Substitutions in a minibinder against NAD(P)H-dependent glycerol-3-phosphate dehydrogenase

The target was an NAD(P)H-dependent glycerol-3-phosphate dehydrogenase from Actinomycetes, possibly a single domain of the enzyme. The site was a largely nonpolar, helical surface that included a short loop. No binding was measured: all structures were predicted, and all outcomes were inferred from them.

Target sequence: MPARRYRRRVQRLAGGACKNIIALACGMAVGIGLGENTAAAIITRGLAEIIRLGTALGANGATLAGLAGVGDLVATCTSPRSRNRSFGERLGRGETLQSAGKACHVVEGVTSCESVLALASSYDVEMPLTDAVHRVCHKGLSVDEAITLLLGRRTKPE

Starting binder, 87 residues: MSKKEKKFKEFIEEILEVLEKAIKLAFKYKKNEPVKKILKKFFKNFKKAMEEKEDDLDDPEVIEELVKDFKKSFKKAVKEIEEVLKN

The binder had three helices and met the target mainly through the first two. Each mutant was made from, and compared with, the best design so far, called the baseline.

Mutant 1. Changing Phe46 to Thr in binder helix 2 had a neutral predicted effect and was not retained. The ring had rested against target Leu67 and Val70, whereas the shorter Thr found no lasting partner. Binder Lys47, Met50 and Asp58 also lost contacts, so all of these interactions appeared dispensable in the starting design.

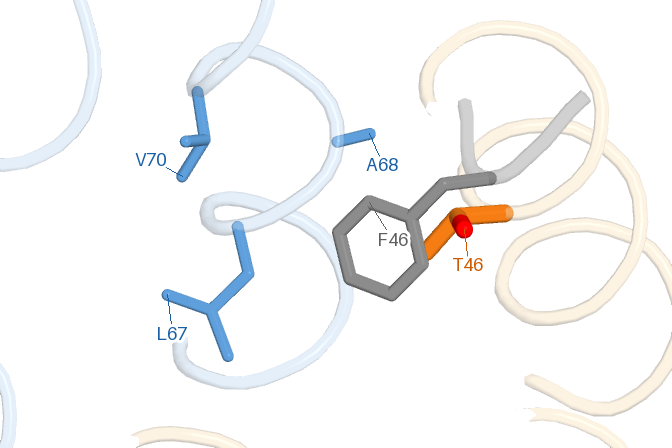
Phe46 to Thr near target Leu67, Ala68 and Val70, with the old side chain in gray, the new one in orange and target residues in blue. Each close-up shows one of several predicted models, with close polar atoms joined by dashes; the text counts only contacts that most of the models share.

Mutant 2. For Ile23 to Leu in binder helix 1, the predicted effect was also neutral, and Ile stayed. Both isomers lay against target Ala40, Ile43 and Val74, suggesting that this hydrophobic patch accepted either branching pattern. The contacts lost at binder Lys47, Met50 and Asp58 in mutant 1 disappeared here too.

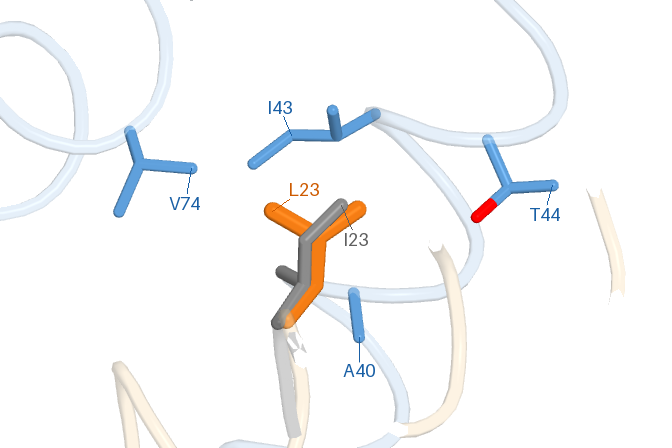
Ile23 to Leu beside target Ala40, Ile43, Thr44 and Val74.

Mutant 3. Phe8 to Tyr, in binder helix 1, was neutral in predicted effect and was set aside. Tyr preserved the ring's packing against target Asn60 and Leu64 and added a hydrogen bond to the Asn60 backbone, with no evident benefit.

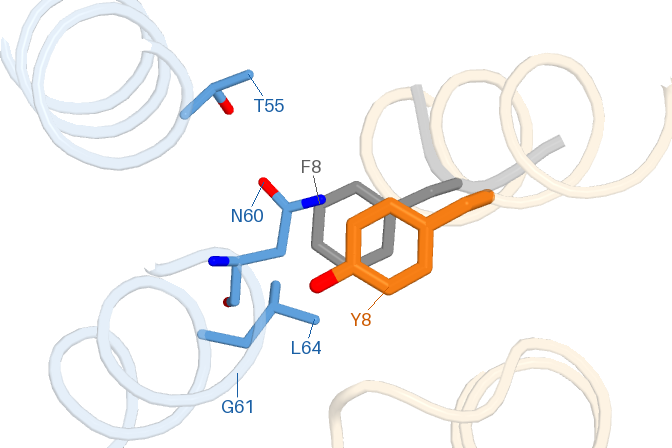
Phe8 to Tyr near target Asn60, Gly61 and Leu64.

Mutant 4. Together, the binder substitutions Phe27 to Ala, Phe43 to Tyr and Asp58 to Asn had a negative predicted effect and were discarded. Phe27, in helix 1, had reached target Cys26, Glu36, Ala39, Ile43, Cys77 and Thr78, but Ala reached only Glu36. In helix 2, Tyr43 kept target Val70 and Gly71 and lost Val74. Asn58, in a loop, preserved the hydrogen bond to the target Gly61 backbone. Vacating the space around position 27 was a plausible cause, though it was not isolated.

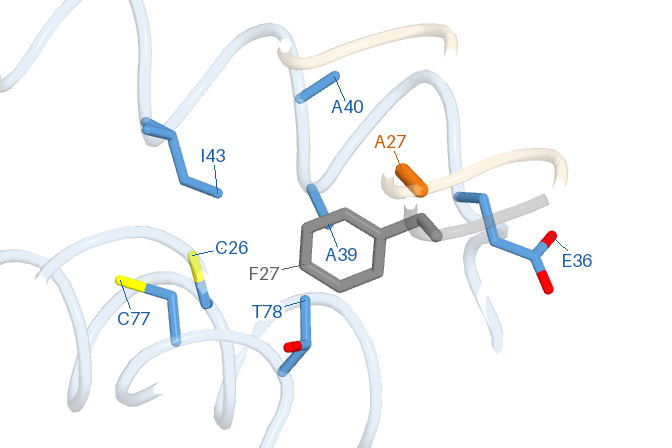
Phe27 to Ala among target Cys26, Glu36, Ala39, Ile43, Cys77 and Thr78.

Mutant 5. The predicted effect of Leu19 to Thr, Lys24 to Gln and Phe43 to His in the binder was negative, leaving the baseline in place. In helix 1, Thr19 still met target Val70, while Gln24 lost the faint contact of Lys with target Asn37 and Ala40. His43 retained target Gly71 but not Val70 or Val74, and binder Phe46 also lost Val70. More polar side chains may have suited these valines poorly, but no single substitution could be blamed.

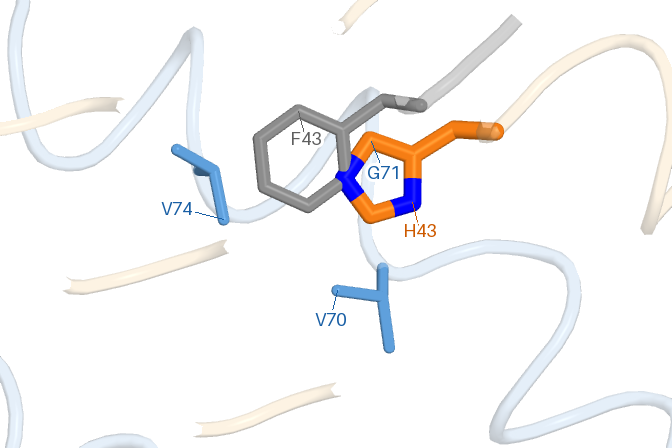
Phe43 to His beside target Val70, Gly71 and Val74.

Mutant 6. Replacing binder Phe8 with Arg had a positive predicted effect, and this mutant became the baseline. Arg gave up the ring's contact with target Leu64, stayed against Asn60 and formed a hydrogen bond to it. A flexible polar side chain may have suited this end of the site, although Tyr had also bonded to Asn60 without a gain.

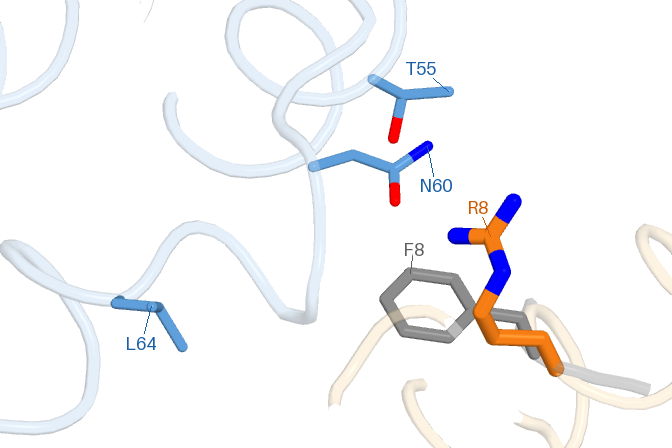
Phe8 to Arg near target Thr55, Asn60 and Leu64.

Mutant 7. Lys47 to Glu, in binder helix 2, was carried forward with a positive predicted effect. In the baseline, Lys had leaned on target Ala68. Glu instead lay against target Gly69 and Val70 and hydrogen-bonded to the backbone of Gly69, Val70 and Gly71. There the loop entered a helix, whose first turn typically exposes amide NH groups and a partial positive charge. A carboxylate can cap such a turn and Lys cannot, which probably outweighed the loss of binder Asp58's bond to target Gly61.

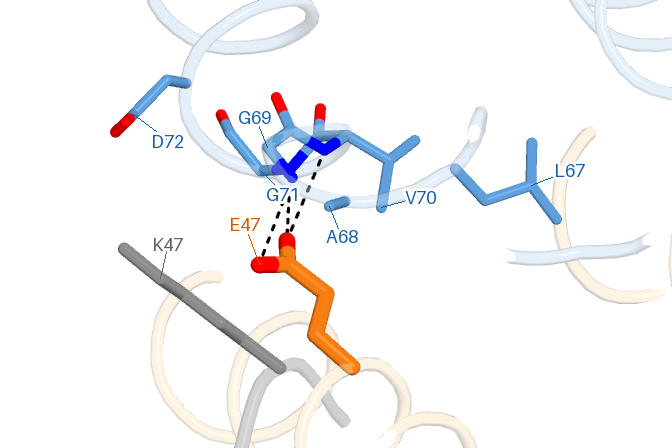
Lys47 to Glu beside target Ala68, Gly69, Val70, Gly71 and Asp72.

Mutant 8. Combining Lys21 to Glu, Asp55 to Glu and Pro60 to Leu in the binder gave a positive predicted effect, and all three were adopted. Positions 21 (helix 1) and 60 (helix 3) had no persistent target contact before or after. In helix 2, Glu55 lacked the salt bridges that Asp had made with target Arg4 and Arg8. The contacts therefore did not explain the gain, which might have arisen from the binder's own helix stability or charge.

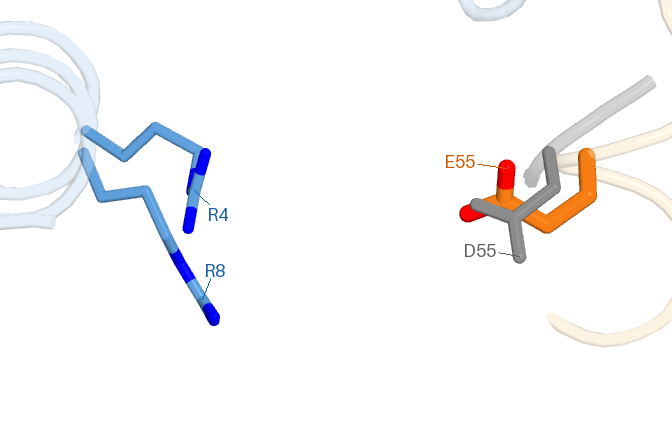
Asp55 to Glu near target Arg4 and Arg8.

Mutant 9. With binder Leu16 to Ile, Ala26 to Ile and Glu54 to Asp, the predicted effect was strongly negative, and none was kept. Leu16, in helix 1, had spanned target Thr44, Leu47, Ala48 and Ile51, whereas the β-branched Ile reached only Ile51. In the same helix, Ile26 pressed on target Val74, which Ala had only grazed. Asp54, in helix 2, formed a salt bridge with target Arg8, where Glu had merely brushed Gly61. Binder Glu47 lost part of its hold on target Gly69 and Val70. Poor fit at 16 or added bulk at 26 may have shifted the binder.

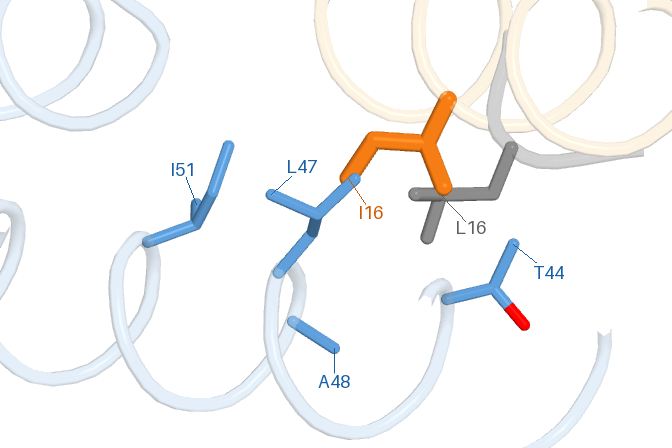
Leu16 to Ile beside target Thr44, Leu47, Ala48 and Ile51.

Mutant 10. A strongly negative predicted effect followed Leu16 to Ser, Ile23 to Met and Met50 to Asn in the binder, and the set was rejected. The mutant could not be placed reliably on the target, so its contacts were unknown. In the baseline, Leu16 and Ile23 had covered the target helix bearing Ala40 and Ile51, and Met50, in helix 2, had covered target Leu64 and Leu67. Small polar residues at 16 and 50 probably removed needed hydrophobic surface, though the substitutions were not separated.

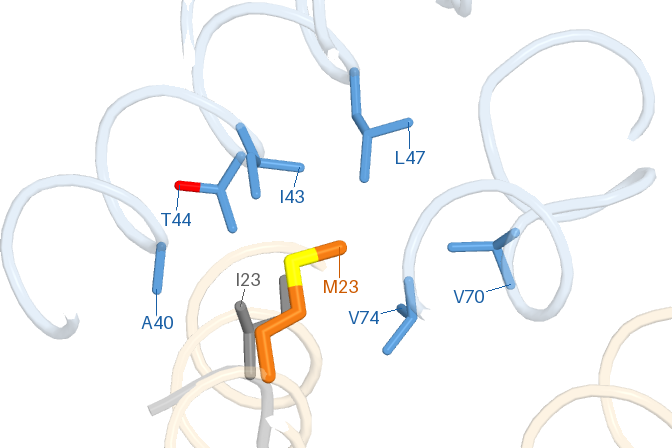
Ile23 to Met with target Ala40, Ile43, Thr44, Leu47, Val70 and Val74.

Mutant 11. Binder Ala26 to Ser, Met50 to Leu and Leu85 to Ala had a positive predicted effect and formed the new baseline. Ser26, like Ala, only skimmed target Val74 and Thr78. Leu50 sat against target Leu64 and Leu67 as Met had, and position 85, in helix 3, stayed clear of the target. The less flexible Leu may have packed more favorably, but the unchanged contacts left the gain unexplained.

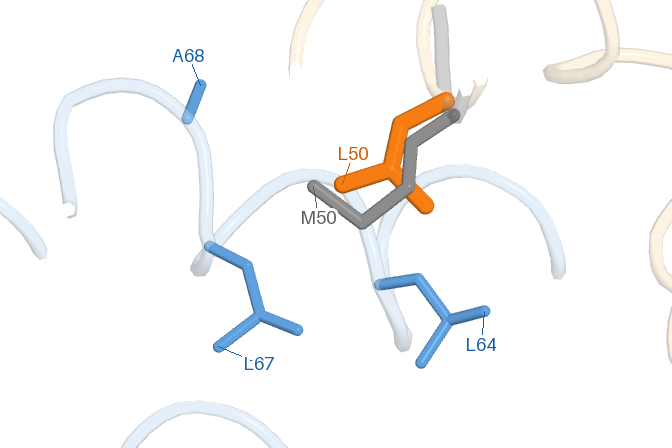
Met50 to Leu beside target Leu64, Leu67 and Ala68.

Mutant 12. The predicted effect of Asp58 to Gly, in the loop after binder helix 2, was neutral, so Asp remained. Asp had rested on target Asn60, which Gly scarcely reached. This side chain seemed to contribute little.

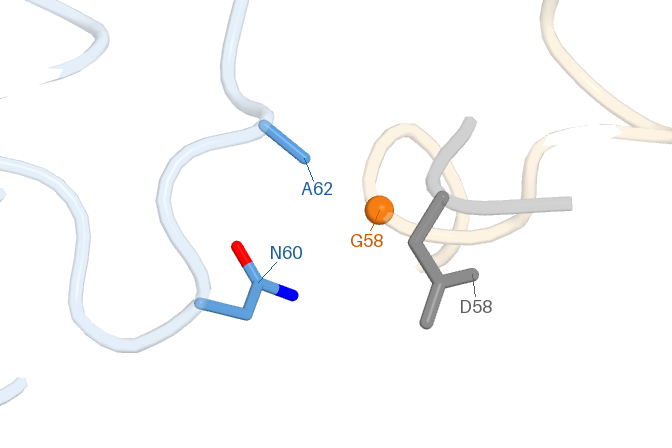
Asp58 to Gly near target Asn60 and Ala62.

Mutant 13. Exchanging binder Arg8 for Leu was neutral in predicted effect and was not pursued. Leu lost the hydrogen bond to the target Asn60 backbone and made no stable contact of its own. Elsewhere, binder Phe27 gained target Ala40, and binder Glu54 lost a salt bridge with target Arg8. The bond to Asn60 thus appeared optional, and the gain in mutant 6 may have owed more to removing the aromatic ring.

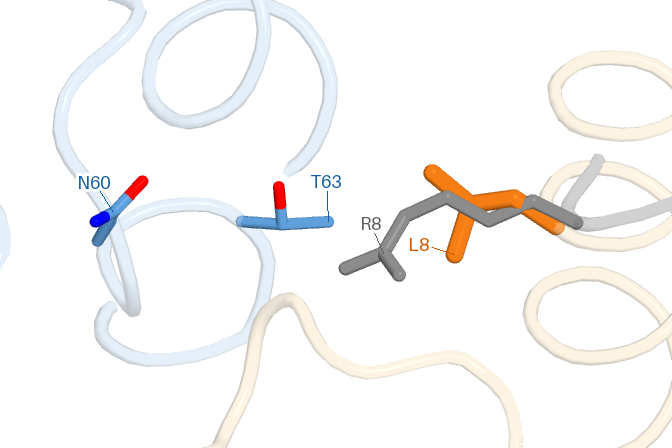
Binder Arg8 to Leu near target Asn60 and Thr63.

Mutant 14. Enlarging binder Leu16 to Phe had a negative predicted effect, and Leu was retained. Phe met the same target residues, Thr44, Leu47, Ala48 and Ile51. Along the helix, however, binder Ile12 lost target Ile51 and binder Glu20 lost target Ala40, while binder Ile15 gained target Leu64. The ring was probably too bulky to let the helix settle as before.

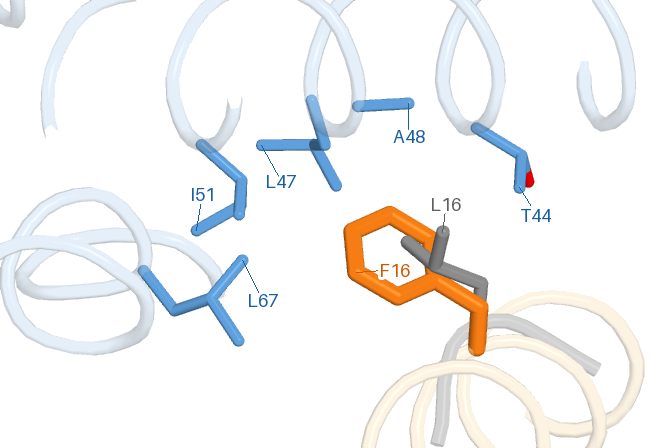
Leu16 to Phe among target Thr44, Leu47, Ala48, Ile51 and Leu67.

Mutant 15. Lys30 to Asn, in the loop after binder helix 1, left the baseline standing, its predicted effect being neutral. A salt bridge with target Glu36 gave way to a glancing contact with target Thr78. Ion pairs at an interface rim compete with water, which may explain why this one was expendable.

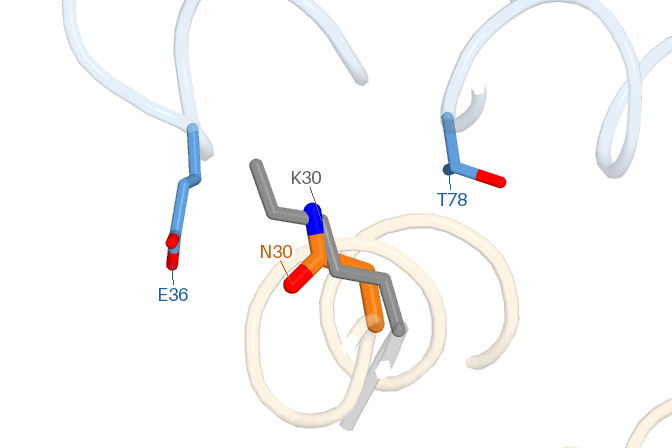
Lys30 to Asn near target Glu36 and Thr78.

Mutant 16. On its own, binder Glu54 to Asp had a neutral predicted effect and was not adopted. Both acids formed a salt bridge with target Arg8, so length seemed unimportant. Although the baseline had since changed, this pointed to positions 16 or 26 as the source of the loss in mutant 9.

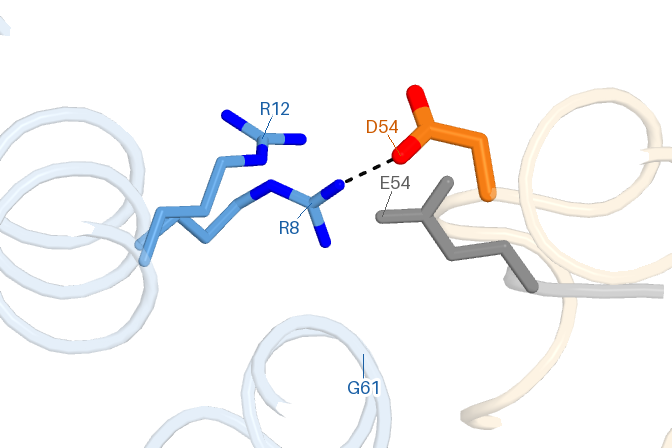
Glu54 to Asp near target Arg8, Arg12 and Gly61.

Mutant 17. For Leu57 to Thr, at the end of binder helix 2, the predicted effect was neutral, and Leu stayed. Thr remained against target Leu64 and added a hydrogen bond to the target Gly61 backbone, while binder Phe46 gained target Val70. These additions may only have offset the smaller hydrophobic surface of Thr.

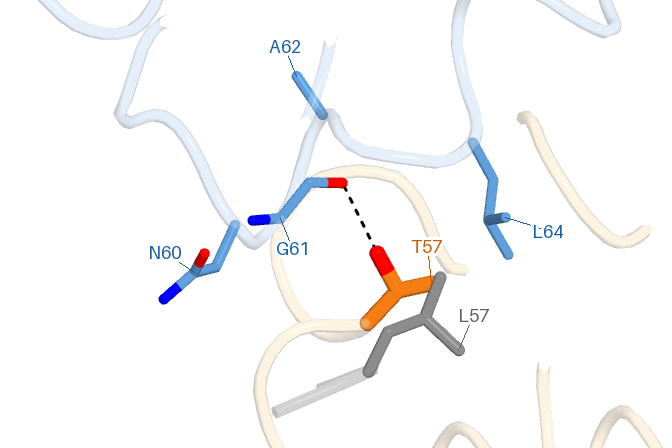
Leu57 to Thr beside target Asn60, Gly61, Ala62 and Leu64.

Mutant 18. Binder Phe27 to Asn had a strongly negative predicted effect and was dropped. Asn stayed against target Glu36 and hydrogen-bonded to its backbone, but lost Ala39, Ile43, Cys77 and Thr78. Binder Glu47 lost its bond to target Gly69, and binder Glu54 its salt bridge. New packing of binder Ile12 on target Thr63 and binder Leu19 on target Val70 did not compensate. Consistent with mutant 4, the ring appeared to be an anchor that a small side chain could not replace.

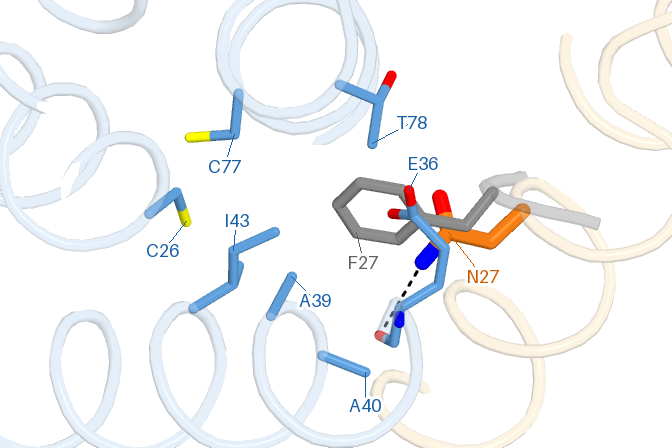
Phe27 to Asn among target Cys26, Glu36, Ala39, Ile43, Cys77 and Thr78.

The best design was mutant 11, which was predicted to be far better than the start and had a confidently modelled interface. It carried Phe8 to Arg, Lys21 to Glu, Ala26 to Ser, Lys47 to Glu, Met50 to Leu, Asp55 to Glu, Pro60 to Leu and Leu85 to Ala. In its model, binder Glu55 did form a salt bridge with target Arg4.

Final sequence: MSKKEKKRKEFIEEILEVLEEAIKLSFKYKKNEPVKKILKKFFKNFEKALEEKEEDLDDLEVIEELVKDFKKSFKKAVKEIEEVAKN

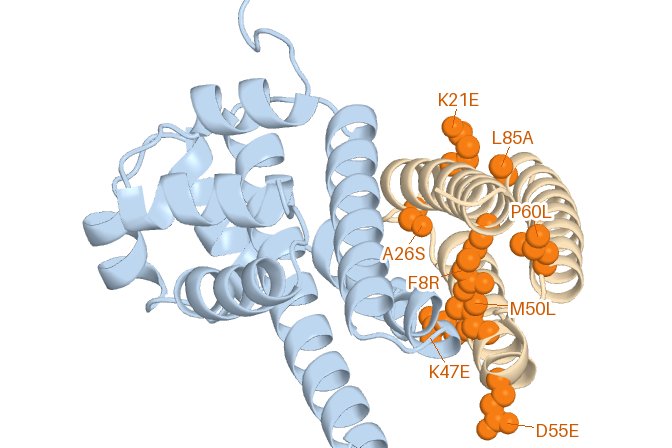
The final complex, with the target in pale blue, the binder in pale orange and side chains that differ from the start as orange spheres.

Overall, the predictions favored a closely fitted hydrophobic face on binder helix 1: Phe27 against target Ala39, Ile43, Cys77 and Thr78, Ile or Leu at 23 against target Ala40, Ile43 and Val74, and Leu16 against target Thr44, Leu47, Ala48 and Ile51. On helix 2, they favored Glu47 to cap the target backbone from Gly69 to Gly71. With evidence only from combined substitutions, they also favored Phe43 over target Gly71 and Val74, Leu50 over target Leu64 and Leu67, and a small residue at 26. At binder position 8, Arg was preferred to Phe, and Leu served about as well as Arg. Binder positions 30, 46, 54, 57 and 58 tolerated the changes tried.

The predictions argued against a small side chain at binder position 27, an aromatic ring at 16 and, less certainly, Ile at 16 or polar residues at 16, 43 and 50. They gave no support to trading well-fitted hydrophobic packing at 27 for a hydrogen bond.